A tryptophan marked one edge of the site on this target, an MmcQ/YjbR family DNA-binding protein from Actinomycetes. Beside it stretched a mostly helical surface where acidic side chains mingled with leucines. The binder was a nanobody (VHH). Every structure and every effect on binding described here was calculated, and none was measured.

Target sequence: MITEDTARELALALPGAIEQDHHGFPSFRVNGRIFATLPQPDRLRAMLDEPEIRTAASEHPEACTEYYWGKRLACVEIDLAGTDAELVRDLLAQAWEHQAHR

Starting nanobody: EVQLVESGGGLVQPGGSLRLSCAASGFIFGLRPMGWFRQAPGQEREFVALISSTGGRTDYSDSARGRFTISRDNAKNTVYLQMNSLKPEDTGVYFCAALSFYLRSGRYPAKYWGQGTQVTVSS

The two are predicted to dock like this:
């Protein structure tokens, strides 16, 4: 289990990361692109590429779920109660790298 | 471009030691878990060792545990595999890999691979 504050700290530790409001909840951005959001205090969404989303969900089903926008696989949703800081740090770092190179 | 360049392989007698190095570029090394994998002729590539991005956590296959040590130097963008008490069954091509995230199981799809370095253990 990790807290919202810990997840926020891990996201903002990434190079060039900033926090901005996104329709009433926190978003974390690099080069103007969202790499993660906190839609609820216990739910973190990370914008990985599709193979990484599927891998995270299959390897950590206790905390990670494939999240769809309509029929499109959009991100991994992470239950902060069911995970630890090391996994969240890795997922955030990969989401950051995916968006930073766009 | 991402590059992973292994070195340190060679021919060694049983019981000997080798130290493999992997120089990384093209990504932020300190944010990436790293691993070593190996492939013997006619076999699938298998997990050997894994290290978290900070170096604070490591994991090993059963065959490597107690004999091999993975380490990293984030200032030099380099990951190492110290191999002691080598056996003929350790023979194979050893690959450095950049992983997406740390898995305790060690069955983790790598995102980037090196070209490999040959390790041969024979009398």

Residues are numbered sequentially along each chain, without an antibody numbering scheme. At the start, the binder's CDR1 laid I28 and L31 against that tryptophan, W96, while R57 of CDR2 paired with target E86. CDR3 set F101 against target T55, A56, D90 and L91, and its K111 formed salt bridges with target D49 and E52. Each candidate was made from the baseline, meaning the best design up to that point, and was compared with it.

The first candidate changed P to W at position 33, in CDR1, where the proline only grazed target D90. The mutation was predicted to destabilize the complex and was dropped. No reliable bound arrangement emerged, so there were no new contacts to examine. A bulky indole may have been hard to accommodate beside the target's carboxylates.

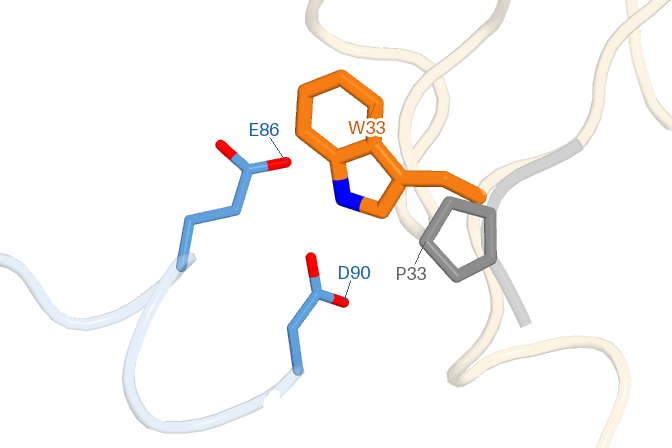
P to W at binder position 33, with the old side chain in gray, the new one in orange, and target E86 and D90 in blue. In every panel, a dashed line is a polar contact in that particular model; the text goes by what most predictions agree on, which may be fewer bonds.

The next candidate combined P to K at position 33 with R to N at position 104. The proline lay at the edge of target D90, and the CDR3 arginine had no lasting partner on the target. Together they were predicted to destabilize the complex, leaving the starting design as the baseline. The binder's placement was uncertain, and the loss could not be assigned to either mutation.

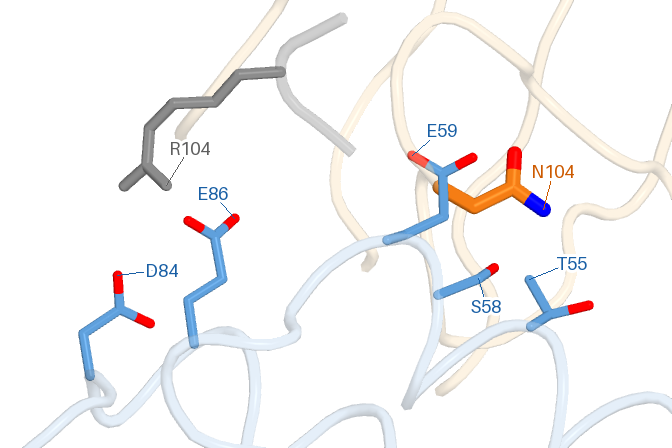
R to N at position 104, superimposed on the baseline's pose, near target T55, S58, E59, D84 and E86.

P to R at position 33 was then paired with S to T at position 100. While the proline barely reached target D90, the CDR3 serine lay against target E52, hydrogen-bonded to it, and bonded through its backbone to target Q94. This pair was predicted to stabilize the complex, and it became the baseline. R33 formed salt bridges with target E86 and D90, and T100 rested against Q94. Nearby, binder F101 also reached Q94, and binder Y102 gained contacts with target H60 and D84 while losing its backbone bond to D90. Binder R32 lost its hydrogen bond to Q94. Either the new charge pairing or a resettling of CDR3 could have supplied the gain.

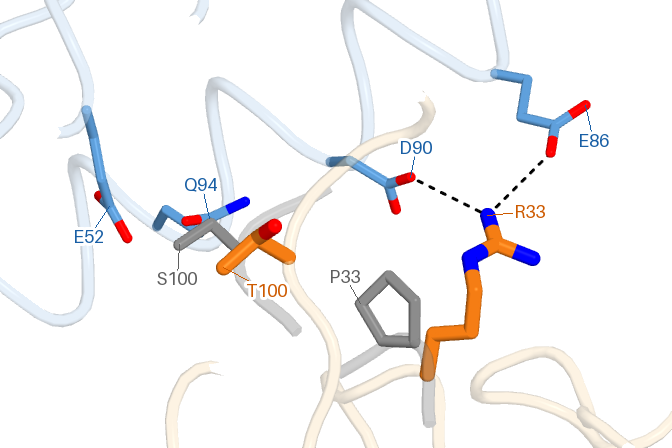
S to T at position 100 and P to R at position 33, with target E52, E86, D90 and Q94.

F to L at position 101 replaced a ring that now touched target T55, A56, L87, D90, L91 and Q94. It was predicted to destabilize the complex greatly, so phenylalanine stayed. The variant could not be placed with confidence. Leucine is also hydrophobic, which suggested that this patch depended on the size or flat shape of the ring.

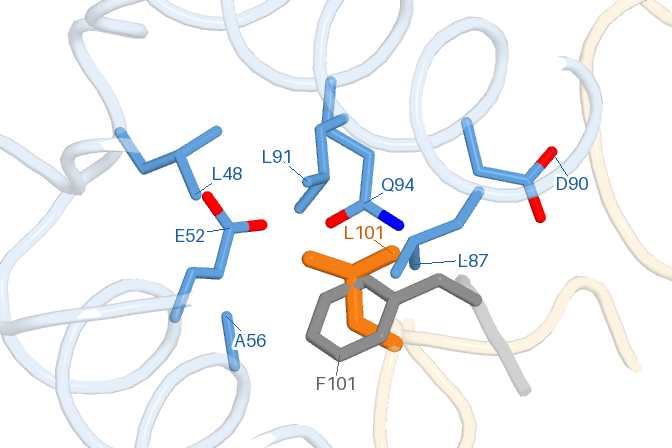
F to L at position 101, among target residues including A56, L87, D90, L91 and Q94.

Another candidate carried R to G at position 32 along with F to L at position 101. The CDR1 arginine had formed a salt bridge with target E97, and the phenylalanine had covered the patch around target L87 and L91. Strong destabilization was predicted, and neither mutation was kept. There was no dependable model of the interface. Since the leucine alone had already been very costly, the effect of the glycine remained unknown.

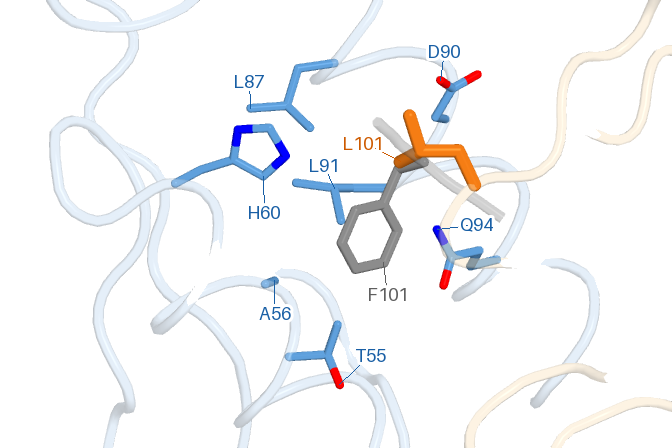
F to L at position 101 in the double mutant, with target T55, A56, H60, L87, D90, L91 and Q94.

In CDR2, T to S at position 54 altered a residue with no persistent contact to the target. The predicted stability of the complex was essentially unchanged, and the baseline kept its threonine. Serine found no partner either, so the missing methyl group probably had little to do with the interface.

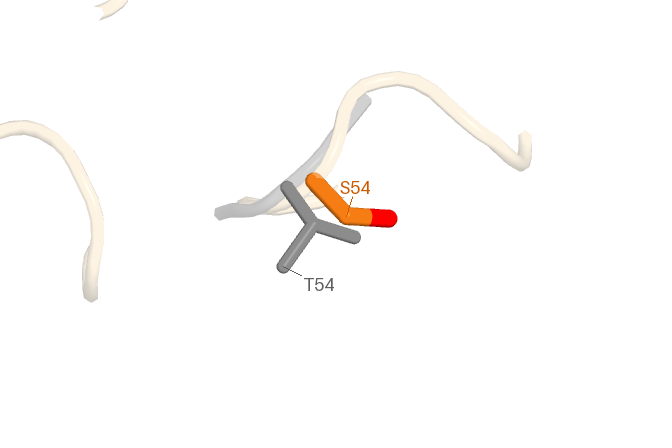
T to S at position 54, with no target residue close enough to be drawn.

L to P at position 103 changed a CDR3 residue that leaned against target E59. This candidate was predicted to destabilize the complex severely and was set aside. Its binding geometry was unresolved. Proline restricts the backbone and lacks an amide hydrogen, so besides removing the leucine's contact it may have distorted the loop carrying binder F101 and Y102.

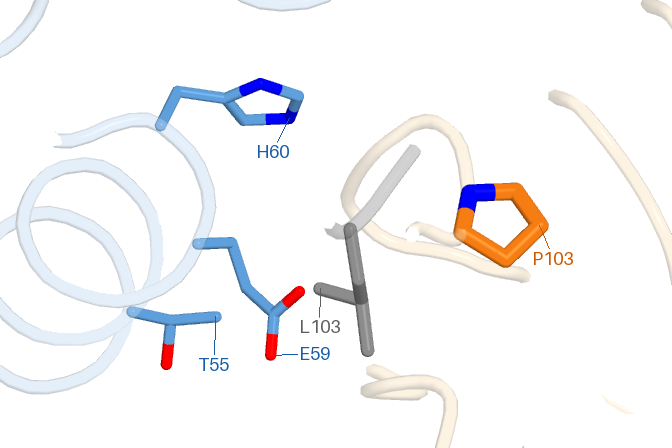
L to P at position 103, beside target T55, E59 and H60.

R to H at position 32 replaced the arginine paired with target E97. The complex was predicted to be about as stable as before, and the arginine was retained. Histidine only brushed target Q94 and E97. Elsewhere, binder R33 settled against target E86 and binder K111 gained a hydrogen bond to Q94, which F101 no longer touched. The salt bridge from position 32 was apparently dispensable, or these adjustments made up for it.

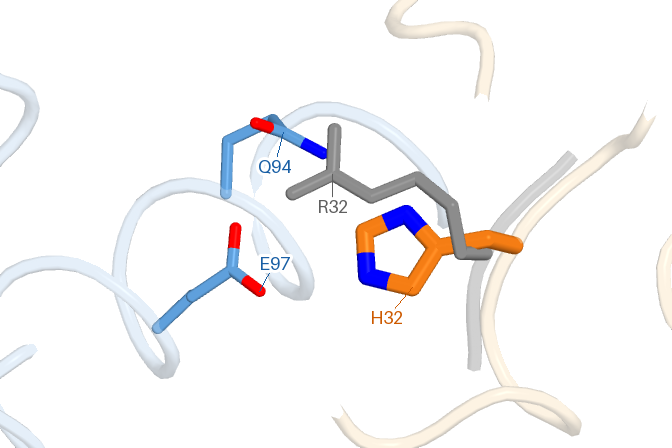
R to H at position 32, near target Q94 and E97.

The threonine resting on target Q94 was changed next, by T to K at position 100. The prediction was a large destabilization, and the baseline stood. No trustworthy pose was obtained. Although target E52 offered an opposite charge nearby, lysine may have been too long for a spot that had accommodated the small side chains of serine and threonine.

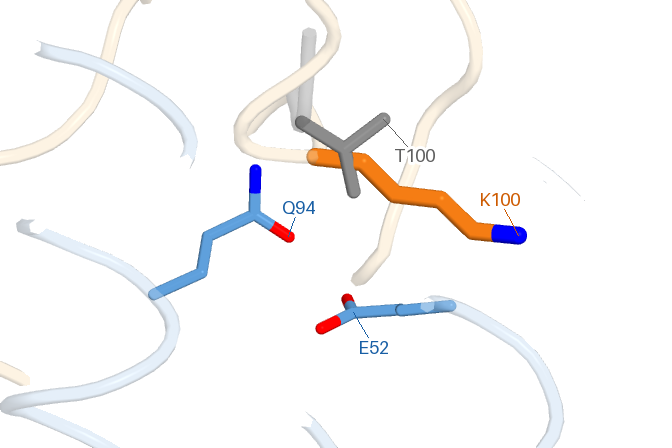
T to K at position 100, superimposed on the baseline's pose, with target E52 and Q94.

I to L at position 28 came together with F to K at position 101. The isoleucine had touched target W96, and the phenylalanine had spanned the patch from target T55 and A56 to L87 and L91. The combination was predicted to destabilize the complex sharply and was discarded, with no convincing bound structure. Placing a charge on that largely nonpolar patch seemed the likelier cause, though the two mutations were not separated.

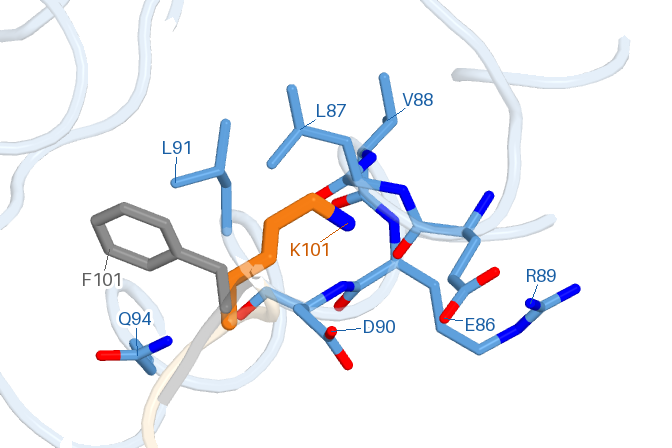
F to K at position 101, superimposed on the baseline's pose, with target residues including E86, L87, D90, L91 and Q94.

A further pair was L to K at position 31 and L to I at position 103. In the baseline, the CDR1 leucine lay against target L14 and P15, and the CDR3 leucine against target E59. These mutations were predicted to destabilize the complex substantially, so both leucines remained. The binder could not be positioned reliably. Lysine may have suited its nonpolar neighbours poorly, or isoleucine's branching near the backbone may have disturbed CDR3.

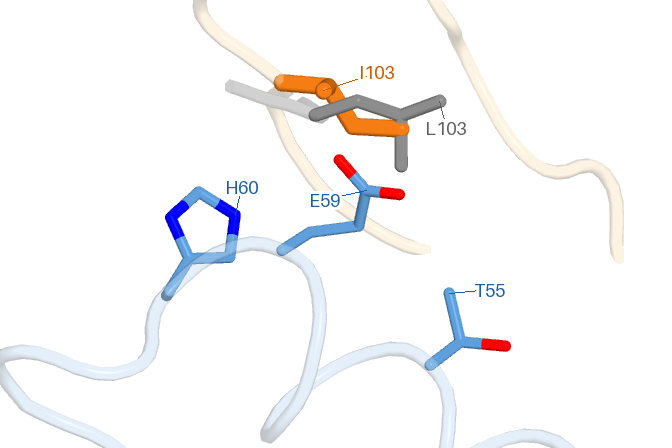
L to I at position 103, beside target T55, E59 and H60.

Y to R at position 102 replaced a tyrosine that lay against target H60 and L87, hydrogen-bonded to D84, and made a backbone hydrogen bond with H60. It was predicted to stabilize the complex greatly and was carried forward as the new baseline. Arginine preserved the backbone bond and formed salt bridges with target D84 and E86. Binder R32 regained its hydrogen bond to target Q94, while F101 exchanged its contact with Q94 for one with target E52. A positively charged guanidinium group probably complemented the neighbouring carboxylates well enough to outweigh the lost ring packing.

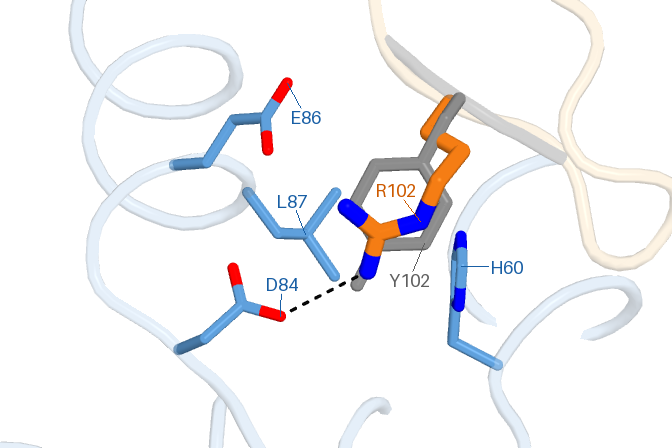
Y to R at position 102, with target H60, D84, E86 and L87.

In CDR1, F to Y at position 27 added a hydroxyl to a ring that just skimmed target E97. It was predicted neither to stabilize nor to destabilize the complex appreciably, and was not adopted. Tyrosine lay against target W96 and H101, but binder I28 lost its contact with W96, F101 lost target E52, and K111 lost a salt bridge to target E97. The gains and losses may simply have cancelled.

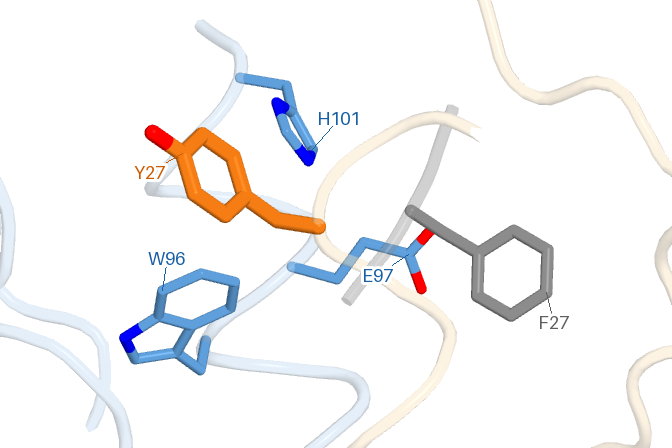
F to Y at position 27, near target W96, E97 and H101.

R to N at position 33 exchanged the arginine that lay along target E86 and formed salt bridges with E86 and D90. The mutation was predicted to stabilize the complex, and this candidate became the baseline. Asparagine made a hydrogen bond to D90, and the contacts alone did not explain the improvement. With binder R57 and R102 already engaging E86, a compact neutral residue may have eased the crowding of positive charges.

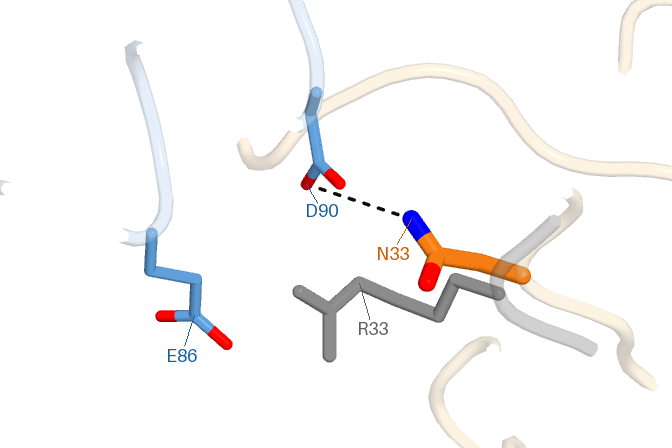
R to N at position 33, with target E86 and D90.

On that baseline, F to I at position 101 replaced the ring touching target E52, T55, A56, L87, D90 and L91. A large destabilization of the complex was predicted, and phenylalanine was kept. Isoleucine still met A56, L87, D90 and L91, but fell short of E52 and T55. Binder R104 came against target E59, while R32 lost its hydrogen bond to target Q94 and K111 its salt bridge to target E97. As with leucine, a smaller aliphatic side chain seemed unable to fill the ring's place.

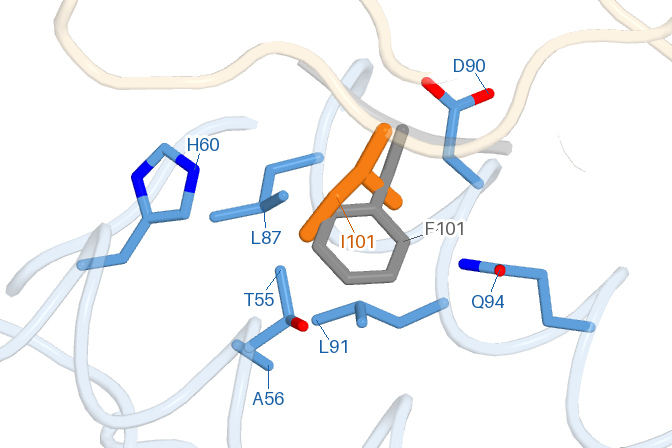
F to I at position 101, among target T55, A56, H60, L87, D90, L91 and Q94.

R to L at position 102 changed the residue that paired with target D84 and E86 and shared a backbone hydrogen bond with H60. This was predicted to destabilize the complex strongly, so the arginine stayed. Leucine retained only the backbone bond. No other contacts shifted, which supported the inference that the salt bridges accounted for much of arginine's advantage.

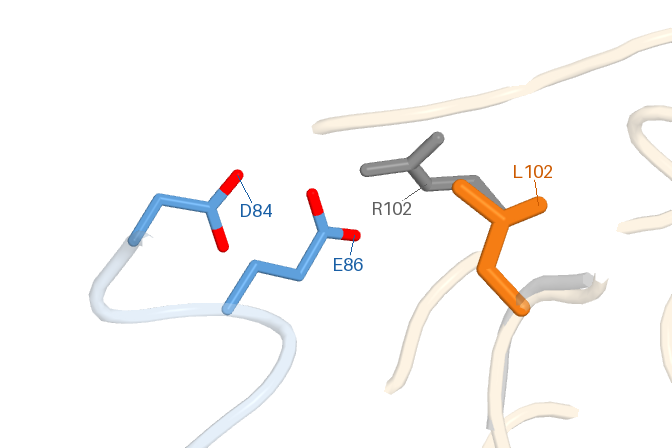
R to L at position 102, with target D84 and E86.

L to D at position 99 altered a CDR3 leucine that made only glancing contact with target Q94. The mutation was predicted to destabilize the complex severely and was rejected. No well-defined pose resulted. An added carboxylate may have been repelled by the acidic surface around target E97, or the leucine may have supported the shape of its own loop.

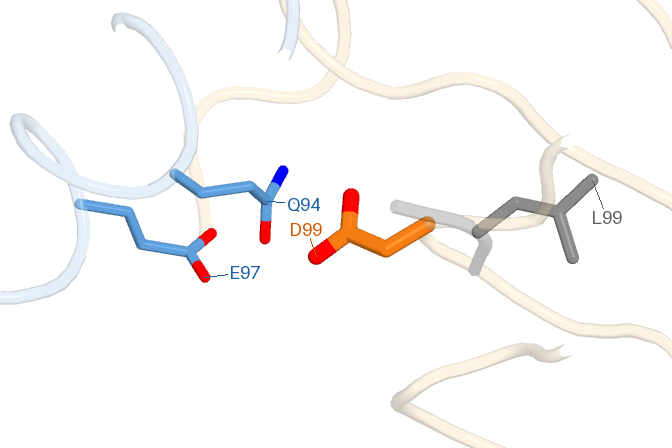
L to D at position 99, superimposed on the baseline's pose, near target Q94 and E97.

The best design overall differed from the start by P to N at position 33, S to T at position 100 and Y to R at position 102. It was predicted to form a far more stable complex than the starting nanobody, and its interface was modelled with confidence.

Final nanobody: EVQLVESGGGLVQPGGSLRLSCAASGFIFGLRNMGWFRQAPGQEREFVALISSTGGRTDYSDSARGRFTISRDNAKNTVYLQMNSLKPEDTGVYFCAALTFRLRSGRYPAKYWGQGTQVTVSS

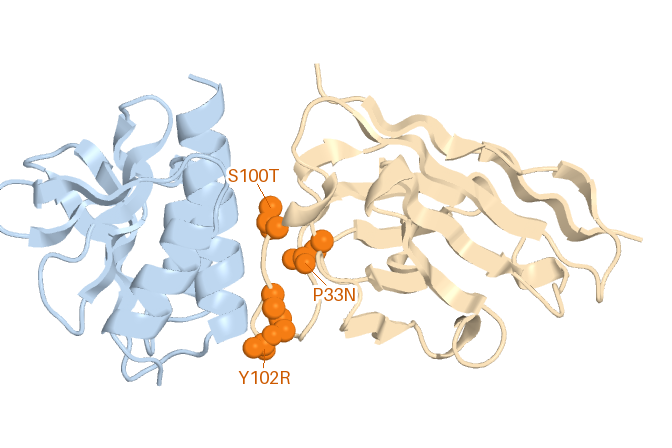
The whole final complex, with the target in pale blue, the binder in pale orange, and the side chains that differ from the start as orange spheres.

Taken together, the predictions favored an interface built around CDR3. They called for phenylalanine at binder position 101, spanning the patch around target T55, A56, L87 and L91, and arginine at 102, pairing with target D84 and E86. On either side they favored a small residue at 100 and leucine at 103, although threonine's own contribution at 100 was never isolated. In CDR1, a small neutral hydrogen-bond donor facing target D90 was preferred at position 33 once R102 was present. Binder I28 and L31 covered the nonpolar edge at target W96, L14 and P15, and binder R57 and K111 supplied further salt bridges, but none of these was varied alone. Positions 27, 32 and 54 each tolerated a substitution without gain.

The predictions argued against smaller aliphatic residues at 101, leucine at 102, proline at 103, lysine at 100, aspartate at 99 and tryptophan at 33. Acidic as the site was, extra positive charge did not reliably help. What the predictions favored was a positive side chain placed where it could reach carboxylates, next to an aromatic ring that filled the nonpolar patch.